The surface this binder covers is a patch of strands, edged by a short helix and several loops, on a CheW-like domain-containing protein from Eubacteriales. It combines hydrophobic side chains, accessible backbone and charged groups.

The target sequence: MGDVSSKQYIDVRLGSNLYGIDIKYIDNIIVMHNITRVPKSQPYFLGVINLRGEIIPIMSLRRKLGLEDDEFTESTRIMIIKPEPSAAPVGLIVDEVNEVITLEEENIEKFNYTDETKADYSEGIGKHGDDLINILNILELIYEKNE

The starting binder, a nanobody numbered sequentially along its chain: EVQLQASGGGLVQAGGSLRLSCAASGRTDGSIAMAWFRQAPGKEREFVTAINLPVGSTSYTDSVKGRFTISRDNAKNTVYLEMNSLKPEDTAVYYCATIEYKLEWDPWEPKSYDYWGQGTQVTVSS

Modelled complex:
């Protein structure tokens, strides 16, 4: 179902960088919860939360992208991601959620995947006003383990 | 603005079925979720079920899981609630509601919902 000439993304901030996540993957967006740590897990897995009886693993997007570690503030959000409607949810921590943006196909410069672009989970750059938005390949990000 | 019209309520015997409809009109292109809540006399409005429109995921309160199904017709901006195996405890006014996009929302919380329909009465007799 890709016949729409524009797509909607949620624009998120990590430090001074802006990232776009396709809204079709975003089930909801919540404030920080107390995270229960899980021993012997990948560094980017911070632990789990219990949301109405559902145990949701929480991943640091900063750590997954190799950025400086999280500093939680009142702006910090957990984005609840579902790669498909029935999939188990995964929570992603971001510094801030800015807005929903709509990008026309012409305002997205898609990348040919190389080893450099694959490592940062980028599938393209979107232009929105004066901002450049790094469009994330959320499926690769969630399923690919760091070395 | 979004206008919501709920319909399909009525009187039914325990064990029976009903199908509710919630038709949305107006500017619906900014909606991210639609839900059904219900309110029995003397009780607070409670969450029944919701569907996230971009993702397609659904959520149900425990007391209706396996009996109720929320679905949508994208072409008509309509969601449905198919209620099977109805019990007297399901008697309530059923309200549909929608969330317009915002930077934080919780589909279980009535405060997250920006527009509400007027409701449709469901009465289940024993």
């Amino acid at each position: 179902m890709g016949d729409v000439s524009s797509k909607q993304y949620i624009d998120v901030r990590l430090g001074s960088n802006l990232y776009g996540i396709d809204i079709k993957y975003i089930d909801n967006i919540i404030v920080m919860h107390n995270i229960t740590r899980v021993p012997k897990s990948q560094p980017y897995f911070l632990g789990v939360i219990n949301l109405r009886g559902e145990i949701i693993p929480i991943m640091s997007l900063r750590r997954k992208l190799g950025l400086e570690d999280d500093e939680f503030t009142e702006s910090t959000r957990i984005m609840i991601i579902k790669p498909e409607p029935s999939a188990a949810p995964v929570g992603l921590i971001v510094d801030e959620v800015n807005e929903v943006i709509t990008l026309e196909e012409e305002n997205i410069e898609k990348f040919n995947y190389t080893d450099e672009t694959k490592a940062d989970y980028s599938e393209g750059i979107g232009k929105h006003g004066d901002d450049l938005i790094n469009i994330l390949n959320i499926l690769e990000l969630i399923y690919e383990k760091n070395e | 603005e979004v206008q919501l019209q709920a319909s399909g309520g009525g009187l039914v015997q325990a064990g029976g079925s009903l199908r509710l409809s919630c038709a949305a009109s107006g500017r619906t292109d900014g909606s991210i979720a639609m839900a059904w809540f219900r309110q029995a006399p003397g009780k607070e409005r409670e969450f029944v079920t919701a569907i996230n429109l971009p993702v397609g995921s659904t959520s149900y309160t425990d007391s209706v899981k396996g009996r109720f199904t929320i679905s949508r017709d994208n072409a008509k901006n309509t969601v449905y609630l198919e209620m099977n195996s109805l019990k007297p405890e399901d008697t309530a006014v059923y309200y549909c509601a929608t969330i317009e996009y915002k930077l934080e929302w919780d589909p279980w919380e009535p405060k997250s919902y920006d527009y509400w329909g007027q409701g449709t009465q469901v009465t289940v007799s024993s």

All structures and binding changes here come from a model that assesses predicted interfaces, and none is measured.

The binder's CDR2 loop lies by the helix. Its Asn52 hydrogen-bonds to the backbone of target Ile26 and Asp27, and its Ser57 bonds to Asp27. In CDR3, Trp105 lies along target Asp27 to Ile29 and pairs backbone to backbone with Ile29. On either side, binder Glu104 and Asp106 form salt bridges with target Arg77 and Arg52, respectively. Mutations are always in the binder, and each variant is compared with the working design, the best so far.

Changing Glu104 to Leu and Asp106 to Tyr gives a variant that ranks far worse. Both acids faced target arginines, and neither replacement is charged. Losing the salt bridges is a plausible cause, but the model cannot place this binder reliably, so the new contacts are unknown.

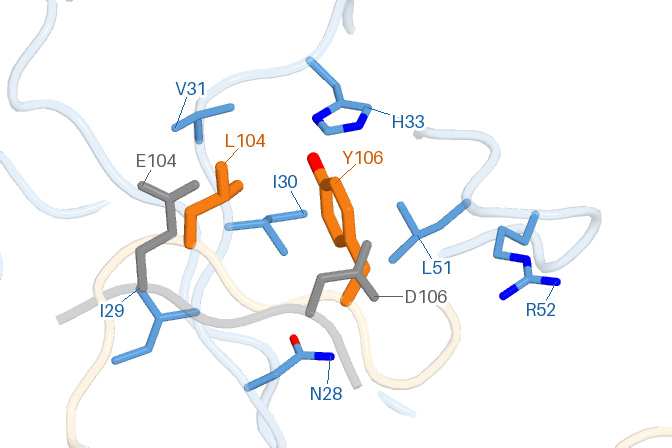
Glu104 to Leu and Asp106 to Tyr near target Asn28, Ile30 and Arg52, with old side chains gray, new ones orange and target residues blue. In every panel, a dashed line is a polar contact in that particular model; the discussion ignores those that don't recur across predictions.

The combination of Pro54 to Val, Trp105 to Met and Asp106 to Met scores far below the working design. It removes a ring resting on target Ile23, the large aromatic beside target Ile29 and the charge paired with target Arg52. No trustworthy complex emerges to show which loss matters.

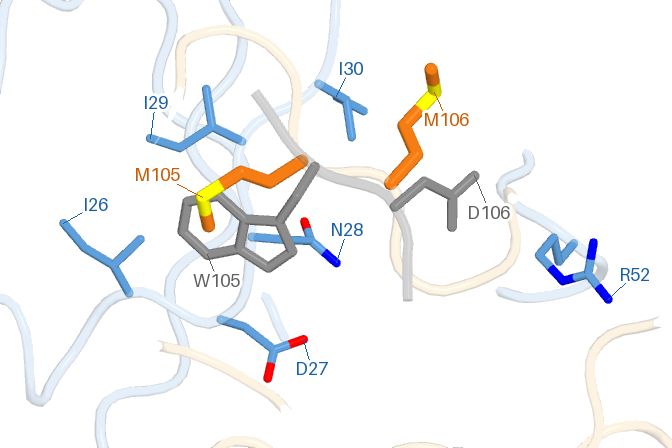
Trp105 to Met and Asp106 to Met, with target Ile26 to Ile30 and Arg52.

In CDR2, Pro54 to Ile, Gly56 to Asp and Ser57 to Thr are together predicted to be very damaging. Threonine keeps the hydroxyl that serine offered target Asp27 but adds a branch, while aspartate puts a charge where glycine only grazed target Pro85. Crowding or loop strain is possible, though the placement is too uncertain to tell.

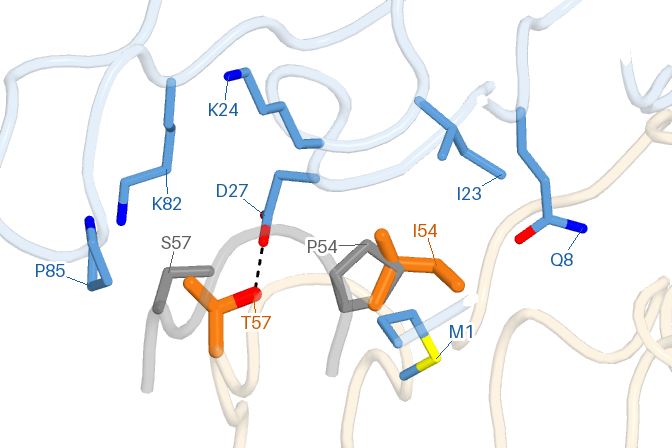
Ser57 to Thr and Pro54 to Ile, with target Ile23, Asp27, Lys82 and Pro85.

Gly56 to Ala with Pro107 to Asn is predicted to be tolerated, ranking about level, and the working design stays. Alanine remains marginal to target Pro85. Where proline leaned on target Asn28, asparagine hydrogen-bonds to that residue and to the backbone of Asp27. Extra hydrogen bonds need not bring a gain, perhaps because polar groups must give up water to form them.

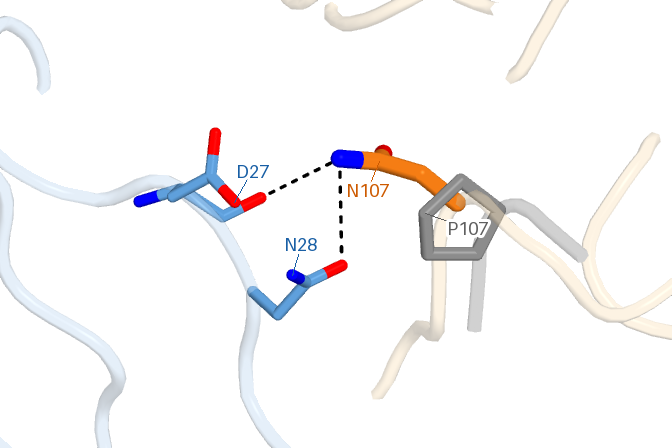
Pro107 to Asn beside target Asp27 and Asn28.

A variant carrying Pro54 to Arg, Val55 to Ile and Ser57 to Gly ranks far worse. The original proline and valine cover target Ile23 to Ile26, and glycine cannot supply serine's hydroxyl to target Asp27. With no dependable model of the complex, the three effects cannot be separated.

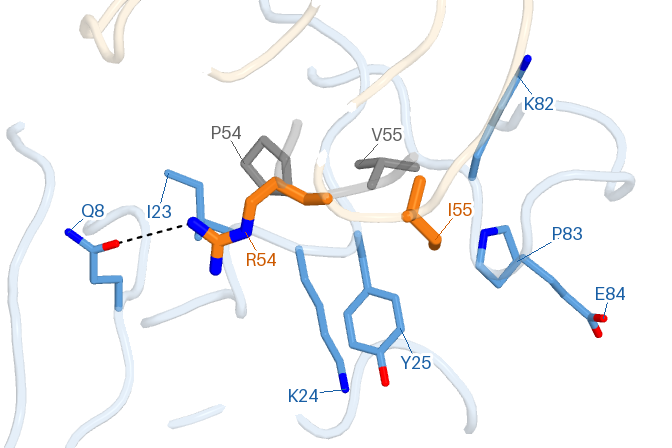
Val55 to Ile and Pro54 to Arg near target Ile23, Lys24, Tyr25 and Lys82.

Asn52 to Ser, on its own, is predicted to bind more weakly. The asparagine bonds to the backbone of target Ile26 and Asp27, whereas the shorter serine hardly reaches them. Binder Pro54 gains contact with target Lys24, and Trp105 with target Ile26, without making up the difference. The position seems to need the amide's reach.

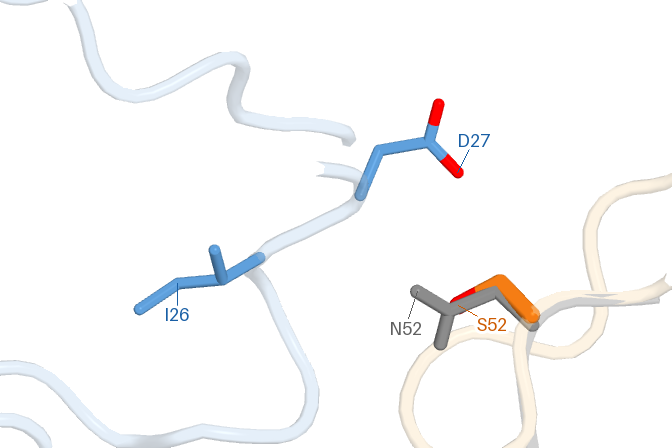
Asn52 to Ser next to target Ile26 and Asp27.

With Leu103 to Val, Glu104 to Trp and Trp108 to Tyr, the binder scores below the working design. Leucine spanned target Val97 to Glu99, but valine reaches only Val97. The new tryptophan gives up the salt bridge to target Arg77 for a faint contact with Ile29. Tyr108 still rests against target Arg52, so the other two mutations are the likelier causes.

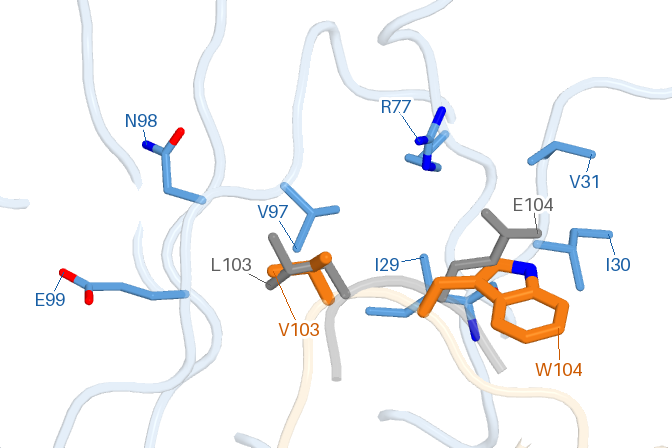
Leu103 to Val and Glu104 to Trp, with target Ile29, Arg77 and Val97 to Glu99.

Pairing Ser57 to Gly with Tyr101 to Trp is predicted to be highly damaging. The hydroxyl bond to target Asp27 is again removed, and a larger ring replaces the tyrosine lying against target Ile23 and Val100. Either could matter, and the model finds no convincing arrangement of the two proteins.

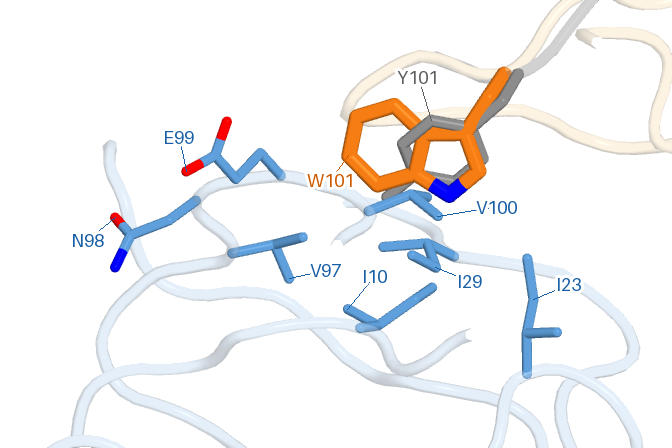
Tyr101 to Trp among target Ile10, Ile23 and Val97 to Val100.

Asn52 to Asp together with Gly56 to Asn ranks far worse, leaving the binder's position unresolved. Aspartate has the shape of asparagine, but its side chain cannot donate hydrogen bonds to the target backbone, and its charge would sit near target Asp27. That is a reasonable explanation, although losing glycine's flexibility may contribute.

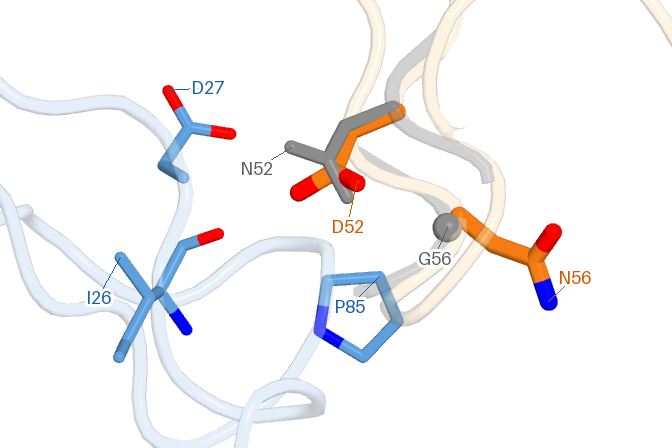
Asn52 to Asp and Gly56 to Asn near target Ile26, Asp27 and Pro85, with the variant laid onto the earlier design's pose.

Replacing two prolines, Pro54 to Gly and Pro107 to Val, is predicted to be advantageous, and this variant becomes the working design. Valine makes a backbone hydrogen bond to target Asn28, plausibly through the NH that proline lacks. Glycine gives up the contact with target Ile23, which binder Ile32 and Trp105 now meet. Binder Val55 gains a backbone bond with target Lys24 but leaves Ile26, and binder Asn52 loses its bond to Asp27. Since Asn107 also bonded through its backbone without a net gain, the benefit may lie in this wider resettling.

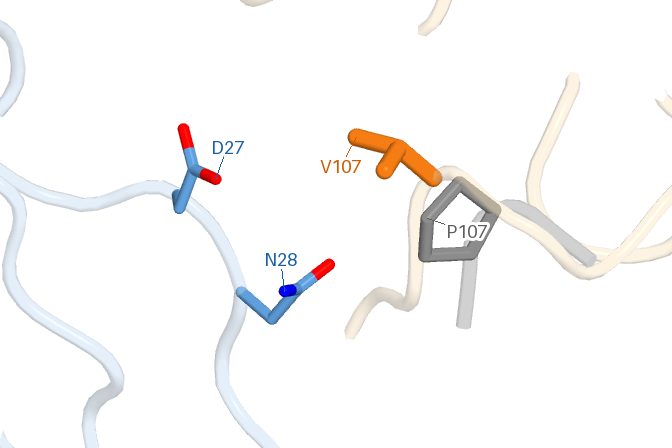
Pro107 to Val beside target Asp27 and Asn28.

Gly54 to Lys, Tyr101 to Asn and Leu103 to Met together score above that design, and all three are carried forward. Lysine lays its long chain against target Ile23 and hydrogen-bonds to Gln8, contacts that Tyr101 was making and that the small asparagine gives up. Methionine covers target Val97 to Glu99 as leucine did. Binder Asn52 regains its bond to Asp27 and Val55 returns to Ile26, though some contacts with target Ile23, Lys24 and Lys82 lapse. CDR2 appears to take over a job from CDR3, but no single mutation can be credited.

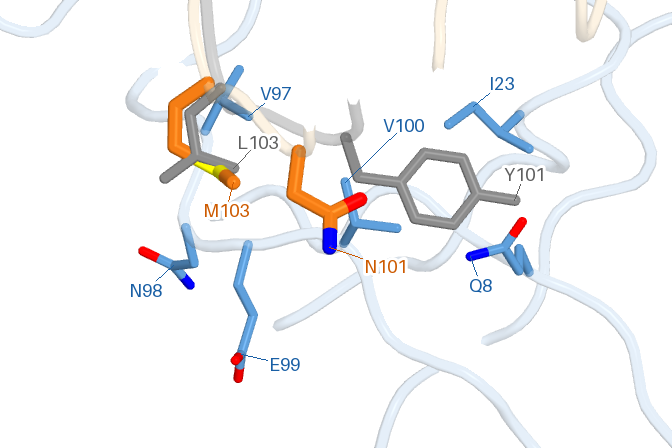
Leu103 to Met and Tyr101 to Asn, with target Gln8, Ile23 and Val97 to Val100.

The single mutation Val55 to Leu is predicted to bind more tightly, and it joins the working design. Valine sat against target Tyr25 and Ile26. Leucine instead reaches target Lys24, Asp27, Lys82, Glu84 and Pro85, spanning the space between the helix and a neighbouring loop. Its extra length probably helps, since even charged residues offer nonpolar carbon for a side chain to lie against.

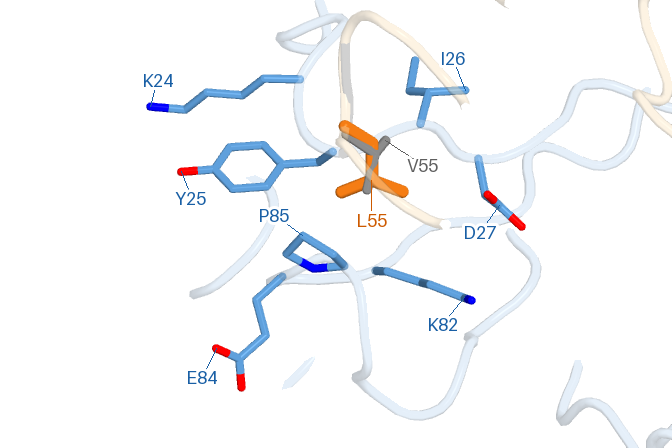
Val55 to Leu among target Lys24 to Asp27, Lys82, Glu84 and Pro85.

Gly56 to Asn, Trp105 to Ala and Val107 to Ile produce a variant that ranks far worse. By now the tryptophan covers target Ile10 and Ile26 to Ile29, with hydrogen bonds to the backbone of Asp27 and Ile29. Alanine keeps almost none of this, and Ile107 loses the bond to target Asn28. The binder shifts, breaking the hydrogen bonds of its Asn52 and Lys54 despite new contacts from Leu55 and Ser57. Removal of the large ring is the likeliest cause, though it is not isolated.

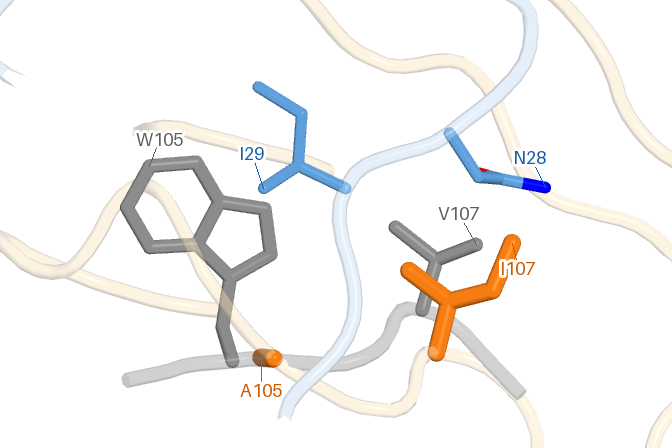
Trp105 to Ala and Val107 to Ile by target Asn28 and Ile29, with the old binder laid onto the new pose.

Lys102 to Trp with Trp105 to Lys is predicted to bind worse. Position 102, formerly just brushing target Val100, now puts a ring against target Ile26 to Ile29, while Lys105 makes little contact. The relocated ring does not restore the backbone hydrogen bonds or the contact with target Ile10. Binder Met103 also loses target Val97, and binder Glu104 comes near the like charge of target Glu96. Where the tryptophan is attached seems to matter.

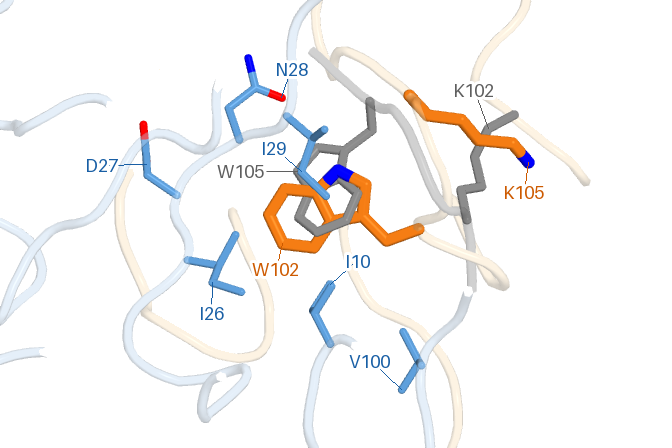
Trp105 to Lys and Lys102 to Trp, with target Ile10, Ile26 to Ile29 and Val100.

Glu104 to Val, alone, scores below the working design. Valine still touches target Arg77 but cannot form glutamate's salt bridge. This suggests that the charge is what counts, in agreement with the earlier variants carrying leucine or tryptophan here.

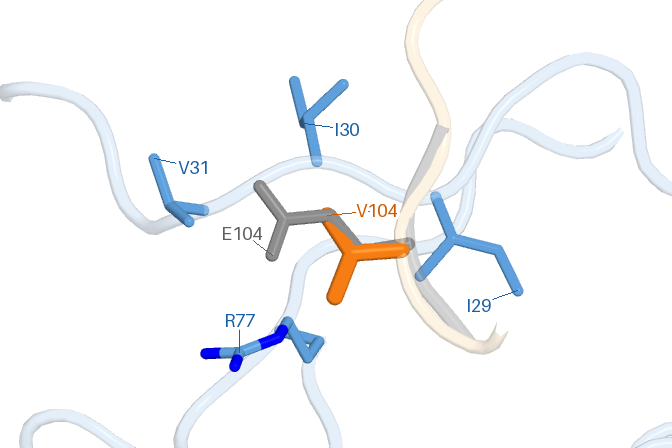
Glu104 to Val near target Arg77 and Ile29 to Val31.

Combining Gly56 to Asn and Asp106 to Asn ranks worse. Position 56 stays at the fringe of target Pro85. The neutral amide at 106 loses the salt bridge to target Arg52 and most of the contact with Ile30, and new contacts from binder Leu55 and Trp108 do not compensate. The lost charge is the natural suspect, but every variant with Asn56 also ranks worse, so the cause remains open.

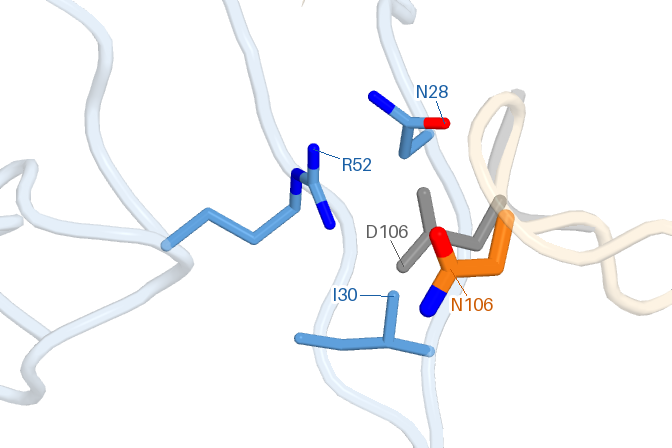
Asp106 to Asn with target Asn28, Ile30 and Arg52.

The best design overall is the one completed by Val55 to Leu. It differs from the start by Lys54, Leu55, Asn101, Met103 and Val107, has a confidently modelled interface, and is predicted to bind far better.

Its sequence: EVQLQASGGGLVQAGGSLRLSCAASGRTDGSIAMAWFRQAPGKEREFVTAINLKLGSTSYTDSVKGRFTISRDNAKNTVYLEMNSLKPEDTAVYYCATIENKMEWDVWEPKSYDYWGQGTQVTVSS

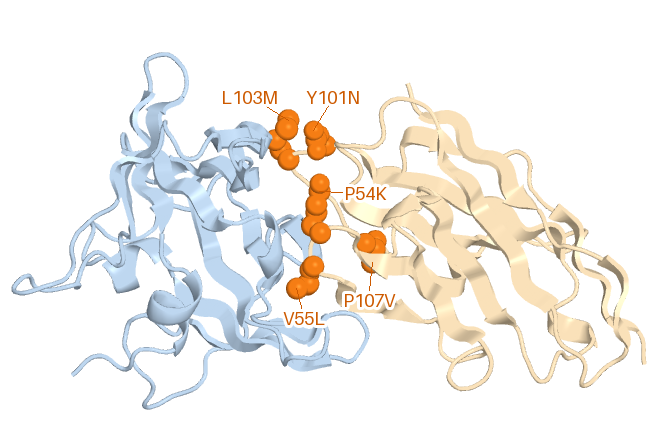
The whole final complex, with the target pale blue, the binder pale orange and the side chains that differ from the start as orange spheres.

For this target, the predictions favor a binder centred on the stretch from Ile26 to Ile29. On the binder side, that means tryptophan at 105 to cover it and pair with its backbone, asparagine at 52 to reach its backbone groups, and probably serine at 57 to bond with target Asp27. Acids at 104 and 106 meet target Arg77 and Arg52, with the firmer evidence for Glu104.

Around this core, the predictions favor leucine at 55, reaching toward target Lys82 to Pro85. With less certainty, they support lysine at 54 paired with a small residue at 101, leucine or methionine at 103, valine at 107, and an aromatic at 108 against target Arg52. They argue against shrinking or moving Trp105, neutralizing either acid, shortening or charging Asn52, and, more tentatively, placing anything larger than alanine at 56.